Tuning a minibinder against archaeal ribosomal protein uL23

The target, archaeal large ribosomal subunit protein uL23: MTSILYPVTNEKAIGLIEFQNTLTFVVETKSTKPMIKKDVEELFEVKVAEVNTLITPSGKKRAYVRLKEGFKADDVAAKLKIV

The starting binder, 65 residues long: PSKFDIGIQKLKRLLAKTDDPKIRQKILDYINKAKRAKREEDPEIKRGMLIITGFKVKHIKKLVN

Predicted complex (target, then binder):
Amino acid sequence: MTSILYPVTNEKAIGLIEFQNTLTFVVETKSTKPMIKKDVEELFEVKVAEVNTLITPSGKKRAYVRLKEGFKADDVAAKLKIV
Amino acid sequence: PSKFDIGIQKLKRLLAKTDDPKIRQKILDYINKAKRAKREEDPEIKRGMLIITGFKVKHIKKLVN
Repeated sequence: MTSILYPVTNEKAIGLIEFQNTLTFVVETKSTKPMIKKDVEELFEVKVAEVNTLITPSGKKRAYVRLKEGFKADDVAAKLKIV
Repeated sequence: PSKFDIGIQKLKRLLAKTDDPKIRQKILDYINKAKRAKREEDPEIKRGMLIITGFKVKHIKKLVN
């Protein structure tokens, strides 16, 4: 059921929070974009505008989760202790 | 006991409080994932997994209560 494993905390991910209202997670490889959207909305009590995914060279699946207007990725990042 | 053991024990107590098969399956999945996270060797990844486990416990508490 759950797709979210852990947040990505590097400089690029922090920039995406600040400038694109976007959180970055490593997720289960089998997860789909609709599953990731639902899980993020449930766990963090936000609405998601868009999910994009890619597979890194290490074989991990990374999800870029942009929040809808009215929800700040900064607020979620603080709860995740990224910032 | 590790911080993951604390989260797992909370999830086990919540499992005992519900008969809804969908909620029970979600709790079992979260327990299984927390057990796997205990084996993570990278301390920054492990810290992130622990934080996510905390959110999962909070989510389950709302579903059960």

The site spans the target's N-terminal stretch from Thr2 to Pro7 and a nonpolar patch around Leu43, Phe44 and Leu80, bordered by Glu28, Glu42, Glu45, Lys79 and Lys81. The binder's helix 3 lies across this surface, while helix 2 reaches target Thr2, Glu28 and Glu42. All structures and binding outcomes here come from computation, and none has been measured. Each mutant is built on and compared with the incumbent, the best design so far.

1. Q9R leaves predicted affinity about the same, so the starting design remains the incumbent. This position is on binder helix 1, where neither glutamine nor arginine keeps in contact with the target. The added positive charge has no partner across the interface.

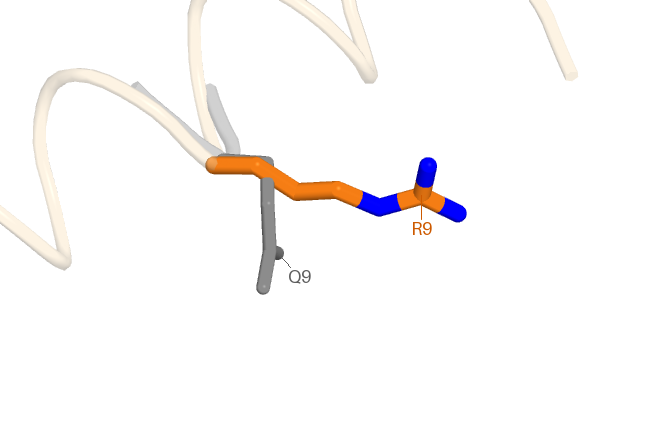
Q9R, with no target residue near enough to draw; close-ups show the old side chain in gray, the new one in orange and target residues in blue. These views use one predicted model apiece and draw its polar contacts as dashes; the discussion ignores those that don't recur across predictions.

2. G7A ranks higher and becomes the incumbent. Neither residue at this helix 1 position engages the target, so contacts don't explain the gain. Alanine favors a helix much more than glycine does, and may steady the binder's own fold.

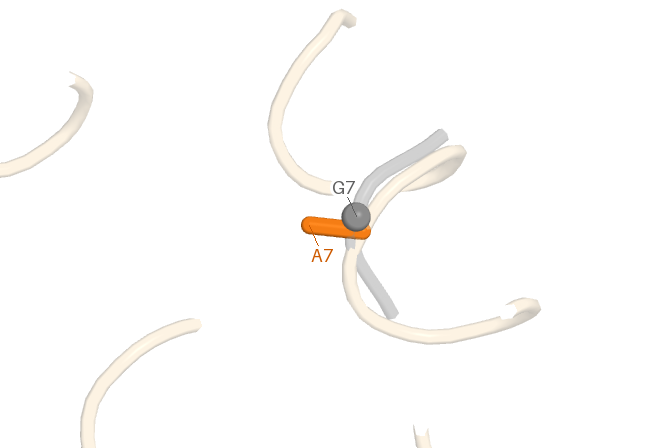
G7A, with no target residue close enough to show.

3. G48Y ranks about level with the incumbent and is not kept. Binder Gly48, on helix 3, only grazes target Leu5, Tyr6 and Pro7. Tyrosine rests against target Pro7, Thr9 and Ile82 and hydrogen-bonds to the Lys81 backbone, and binder His59 gains a hydrogen bond to target Glu42. However, binder Ile52 loses its packing against target Ile4 and Pro7, so gains and losses may cancel.

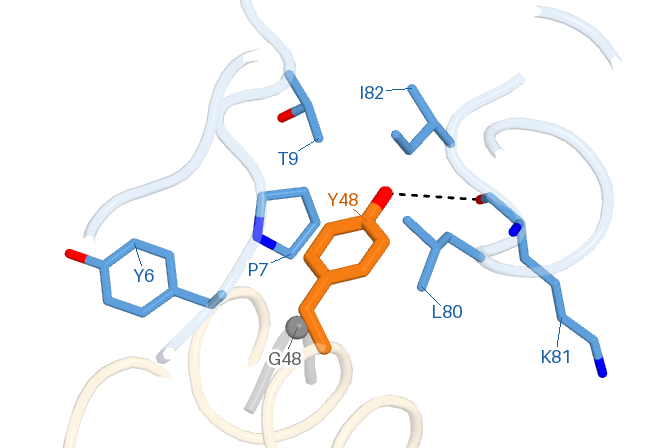
G48Y beside target Tyr6, Pro7, Thr9, Leu80, Lys81 and Ile82.

4. I27T+H59Y is predicted to strengthen binding, and both edits carry forward. On binder helix 3, Tyr59 keeps histidine's packing against target Glu42 and Leu43 and adds a hydrogen bond to Glu42. Position 27, on helix 2, has no lasting target contact before or after. The new bond is a tempting explanation, but this mutant cannot separate the two edits.

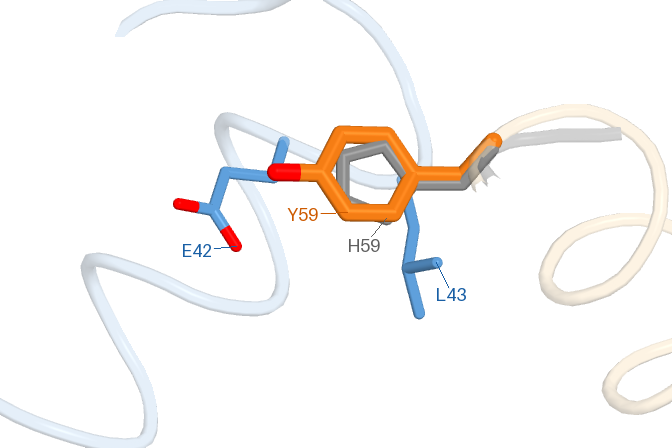
H59Y with target Glu42 and Leu43.

5. With I52L, predicted affinity is lower, and isoleucine stays. Binder Ile52, in the middle of helix 3, sits against target Ile4 and Pro7. Leucine touches both and also reaches Leu5, Tyr6 and Phe44. Touching more residues need not mean fitting better, and the beta-branched shape of isoleucine may suit this nonpolar surface more closely.

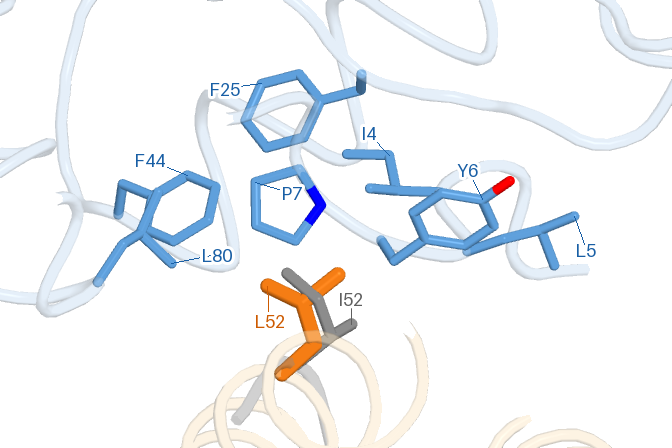
I52L among target Ile4, Leu5, Tyr6, Pro7, Phe25, Phe44 and Leu80.

6. F55L ranks far lower and is dropped. Binder Phe55, on helix 3, lies against target Phe44, Lys79 and Leu80, whereas leucine reaches only Leu43 and Phe44. Binder Ile52, Lys56 and Tyr59 each lose some packing too, though Arg36 gains a salt bridge to target Glu28. The broad ring probably spans this patch in a way the smaller leucine cannot.

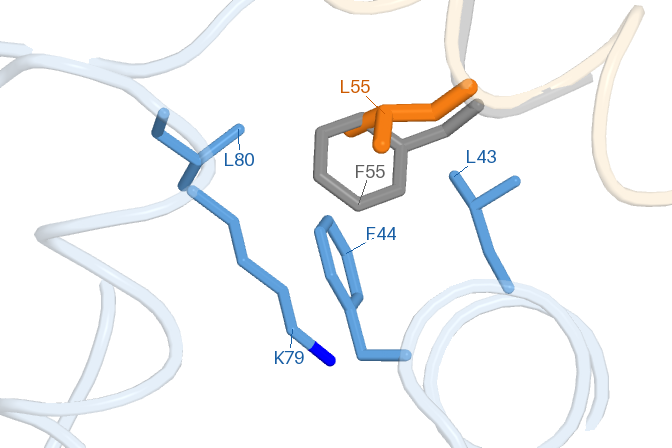
F55L with target Leu43, Phe44, Lys79 and Leu80.

7. K26Y is predicted to weaken binding sharply, so lysine stays. In the incumbent, Lys26 on helix 2 only brushes target Met1 and Glu42. Tyrosine settles against target Thr2, while binder Asp29 and Lys56 lose their hydrogen bonds to the backbone of target Thr2 and Ile4. The ring may disturb how the target's N-terminus is held, at a cost that new salt bridges to target Glu28 and Asp39 do not repay.

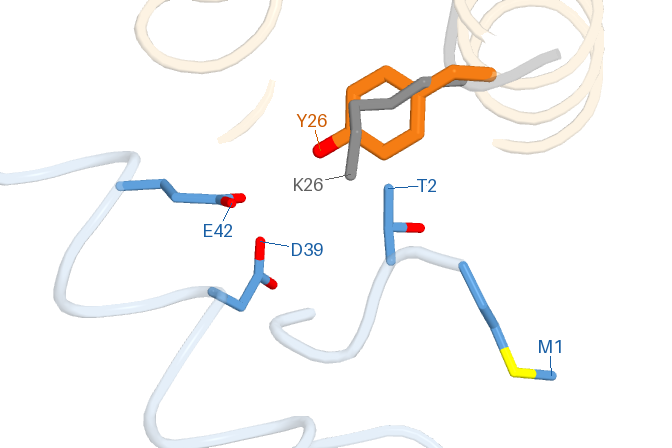
K26Y near target Met1, Thr2, Asp39 and Glu42.

8. For G48M+I51M, predicted affinity is much lower, and neither helix 3 edit is kept. Binder Met48 gains packing against target Pro7 and Thr9, and Met51 meets target Leu80 and Lys81 as isoleucine does. Meanwhile, binder Ile52 loses contact with target Ile4, and Lys56 loses its hold on the target's Ile4 backbone and on Leu43. The longer side chains may unseat the helix, but either edit could be responsible.

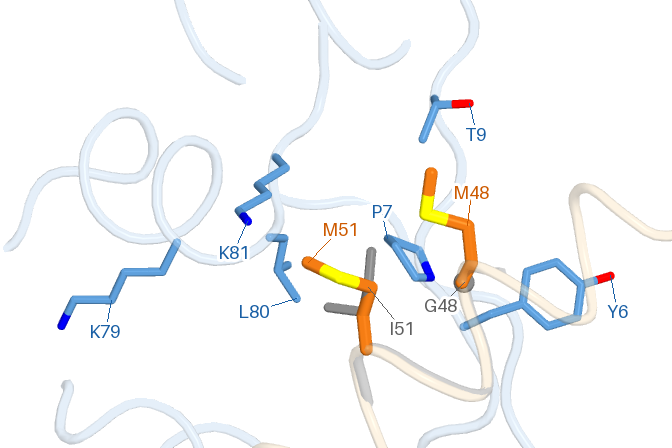
G48M+I51M with target Tyr6, Pro7, Thr9, Lys79, Leu80 and Lys81.

9. K33H ranks higher and gives a new incumbent. Binder Lys33, on helix 2, forms a salt bridge with target Glu28. Histidine instead nestles against target Thr2 and Leu5 and hydrogen-bonds to the Leu5 backbone. Binder Arg36 takes over the bridge to Glu28, and Asp29 moves its hydrogen bond from the backbone of target Thr2 to that of Met1. The likely benefit is a closer grip on the N-terminal stretch without giving up the charge pair.

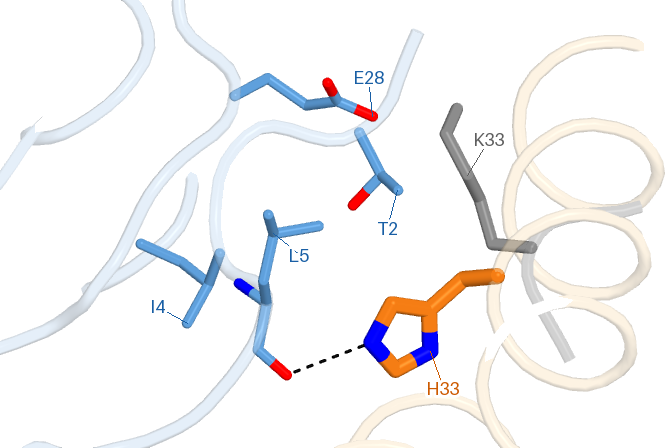
K33H with target Thr2, Ile4, Leu5 and Glu28.

10. I45F+R47W ranks far below the incumbent and is discarded. Early in binder helix 3, Ile45 leans on target Tyr6 and Arg47 makes slight contact with target Lys81. The mutant cannot be placed reliably on the target, so its contacts are unknown. The added aromatic bulk may not fit, but neither edit can be singled out.

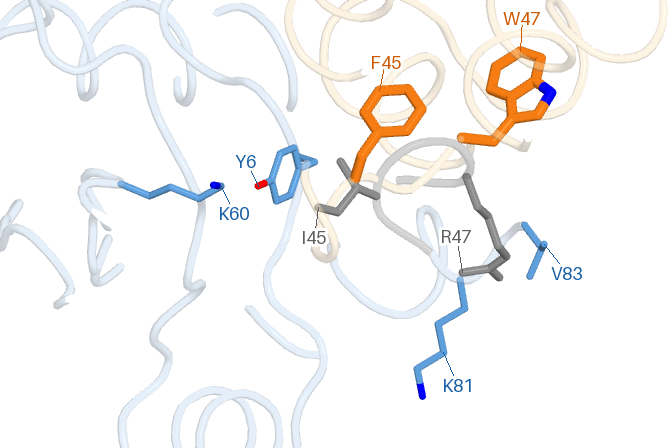
I45F+R47W with target Tyr6, Lys60, Lys81 and Val83.

11. H33Y makes little difference to predicted affinity, and histidine stays. Tyrosine reproduces the packing against target Thr2 and Leu5 and the hydrogen bond to the Leu5 backbone, with some reshuffling of contacts along binder helix 3. Either ring, each carrying a polar group, seems able to do this job.

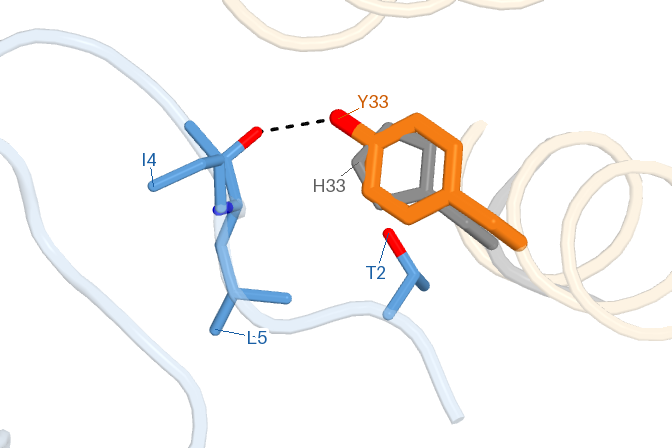
H33Y beside target Thr2, Ile4 and Leu5.

12. I52N is predicted to weaken binding greatly and is rejected. In this incumbent, Ile52 covers target Ile4, Leu5, Tyr6 and Pro7, but with asparagine no dependable bound arrangement emerges. Burying a polar amide against such a nonpolar surface is probably costly. Together with I52L, this suggests that both shape and hydrophobicity matter here.

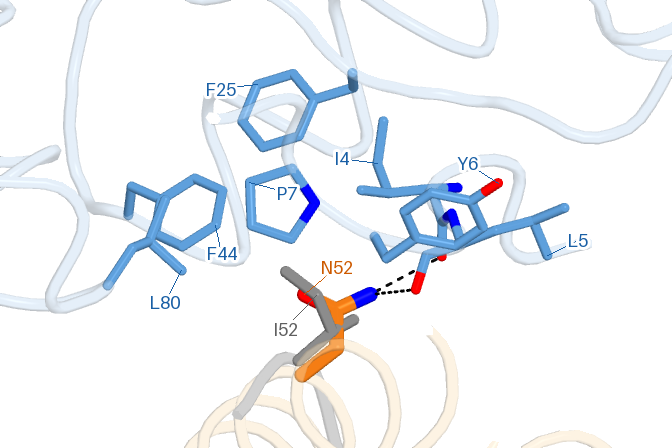
I52N among target Ile4, Leu5, Tyr6, Pro7, Phe25, Phe44 and Leu80.

13. K3P+T53S ranks about the same, and the incumbent stands. Neither binder position 3 on helix 1 nor position 53 on helix 3 holds a target contact, before or after. Proline is often tolerated in a helix's first turn and serine resembles threonine, which may be why the pair changes so little.

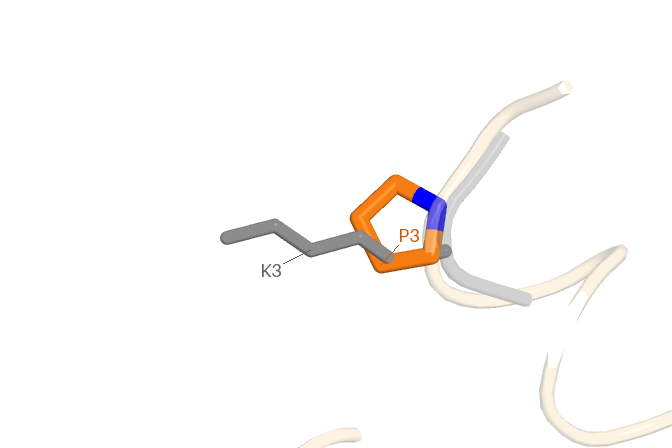
K3P, with no target residue within drawing range.

14. Y30L gives a much lower predicted affinity, so tyrosine is retained. Binder Tyr30, on helix 2, rests on target Thr2, while leucine finds no stable contact. Binder His33 also loses its packing against target Thr2 and its bond to the Leu5 backbone, and Ile51 loses target Lys81. Tyr30 therefore seems to support neighboring interactions as well as making its own.

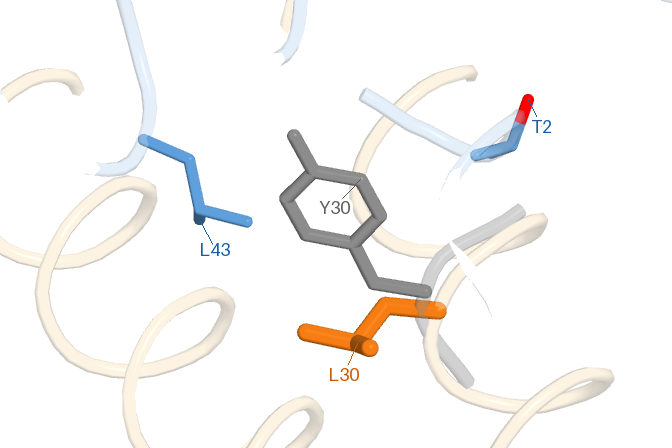
Y30L with target Thr2 and Leu43.

15. Y59H leaves the ranking essentially unchanged, and Tyr59 stays. Restoring the binder's original histidine removes the hydrogen bond to target Glu42 but preserves packing against Glu42 and Leu43, so that bond appears to add little. This hints that I27T contributes to the gain in mutant 4, although I27T is never tested alone and the background now includes His33.

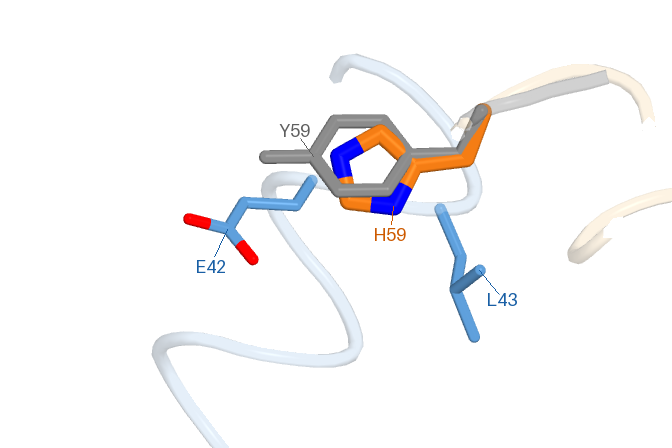
Y59H with target Glu42 and Leu43.

16. R36E+R47V ranks lower and is not adopted. On binder helix 2, glutamate gives up the Arg36 salt bridge to target Glu28, and on helix 3, valine loses the light touch of Arg47 on target Lys81. Replacing a complementary charge with a like one is a plausible cause, but the two edits are not separated.

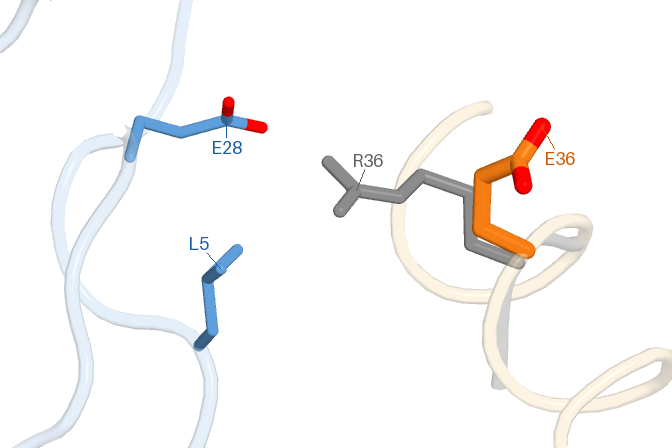
R36E near target Leu5 and Glu28.

The best design overall is mutant 9, which carries G7A+I27T+K33H+H59Y. It ranks far higher than the start, and its interface is predicted with confidence.

Its sequence: PSKFDIAIQKLKRLLAKTDDPKIRQKTLDYINHAKRAKREEDPEIKRGMLIITGFKVKYIKKLVN

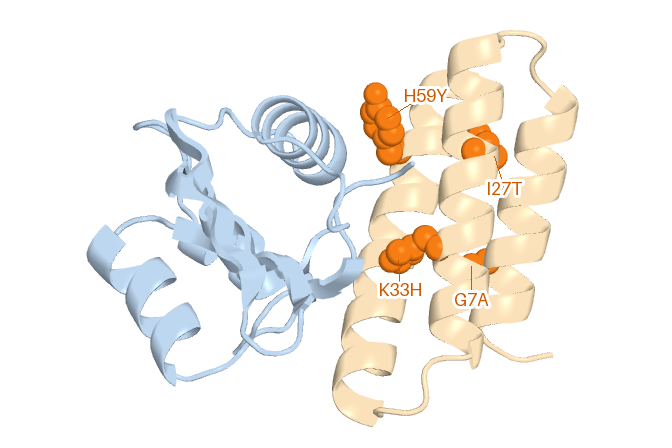
The whole final complex, with the target in pale blue, the binder in pale orange and side chains that differ from the start as orange spheres.

Against this target, the predictions favor a closely fitted nonpolar face on binder helix 3. Position 52 prefers isoleucine against target Ile4 to Pro7, and position 55 prefers the phenylalanine ring against target Phe44, Lys79 and Leu80. Around them, binder Ile45 and Met49 cover target Tyr6, Ile51 meets target Leu80 and Lys81, and Lys56 bonds to target Thr2 and the Ile4 backbone. Tyrosine or histidine serves at binder position 59.

On helix 2, they favor holding the target's N-terminus, with binder Tyr30 on target Thr2, histidine or tyrosine at position 33 bonded to the target's Leu5 backbone, and Asp29 bonded to its Met1 backbone. At the rim of the final model, binder Lys26, Arg36 and Lys62 pair with target Glu42, Glu28 and Glu45, respectively. Away from the interface, alanine is preferred to glycine at binder position 7.

The predictions argue against leucine at binder positions 30, 52 or 55, asparagine at 52 and tyrosine at 26. They also disfavor the pairs G48M+I51M, I45F+R47W and R36E+R47V. Extra contacts alone are a poor guide, so check what each new side chain costs the rest of the interface.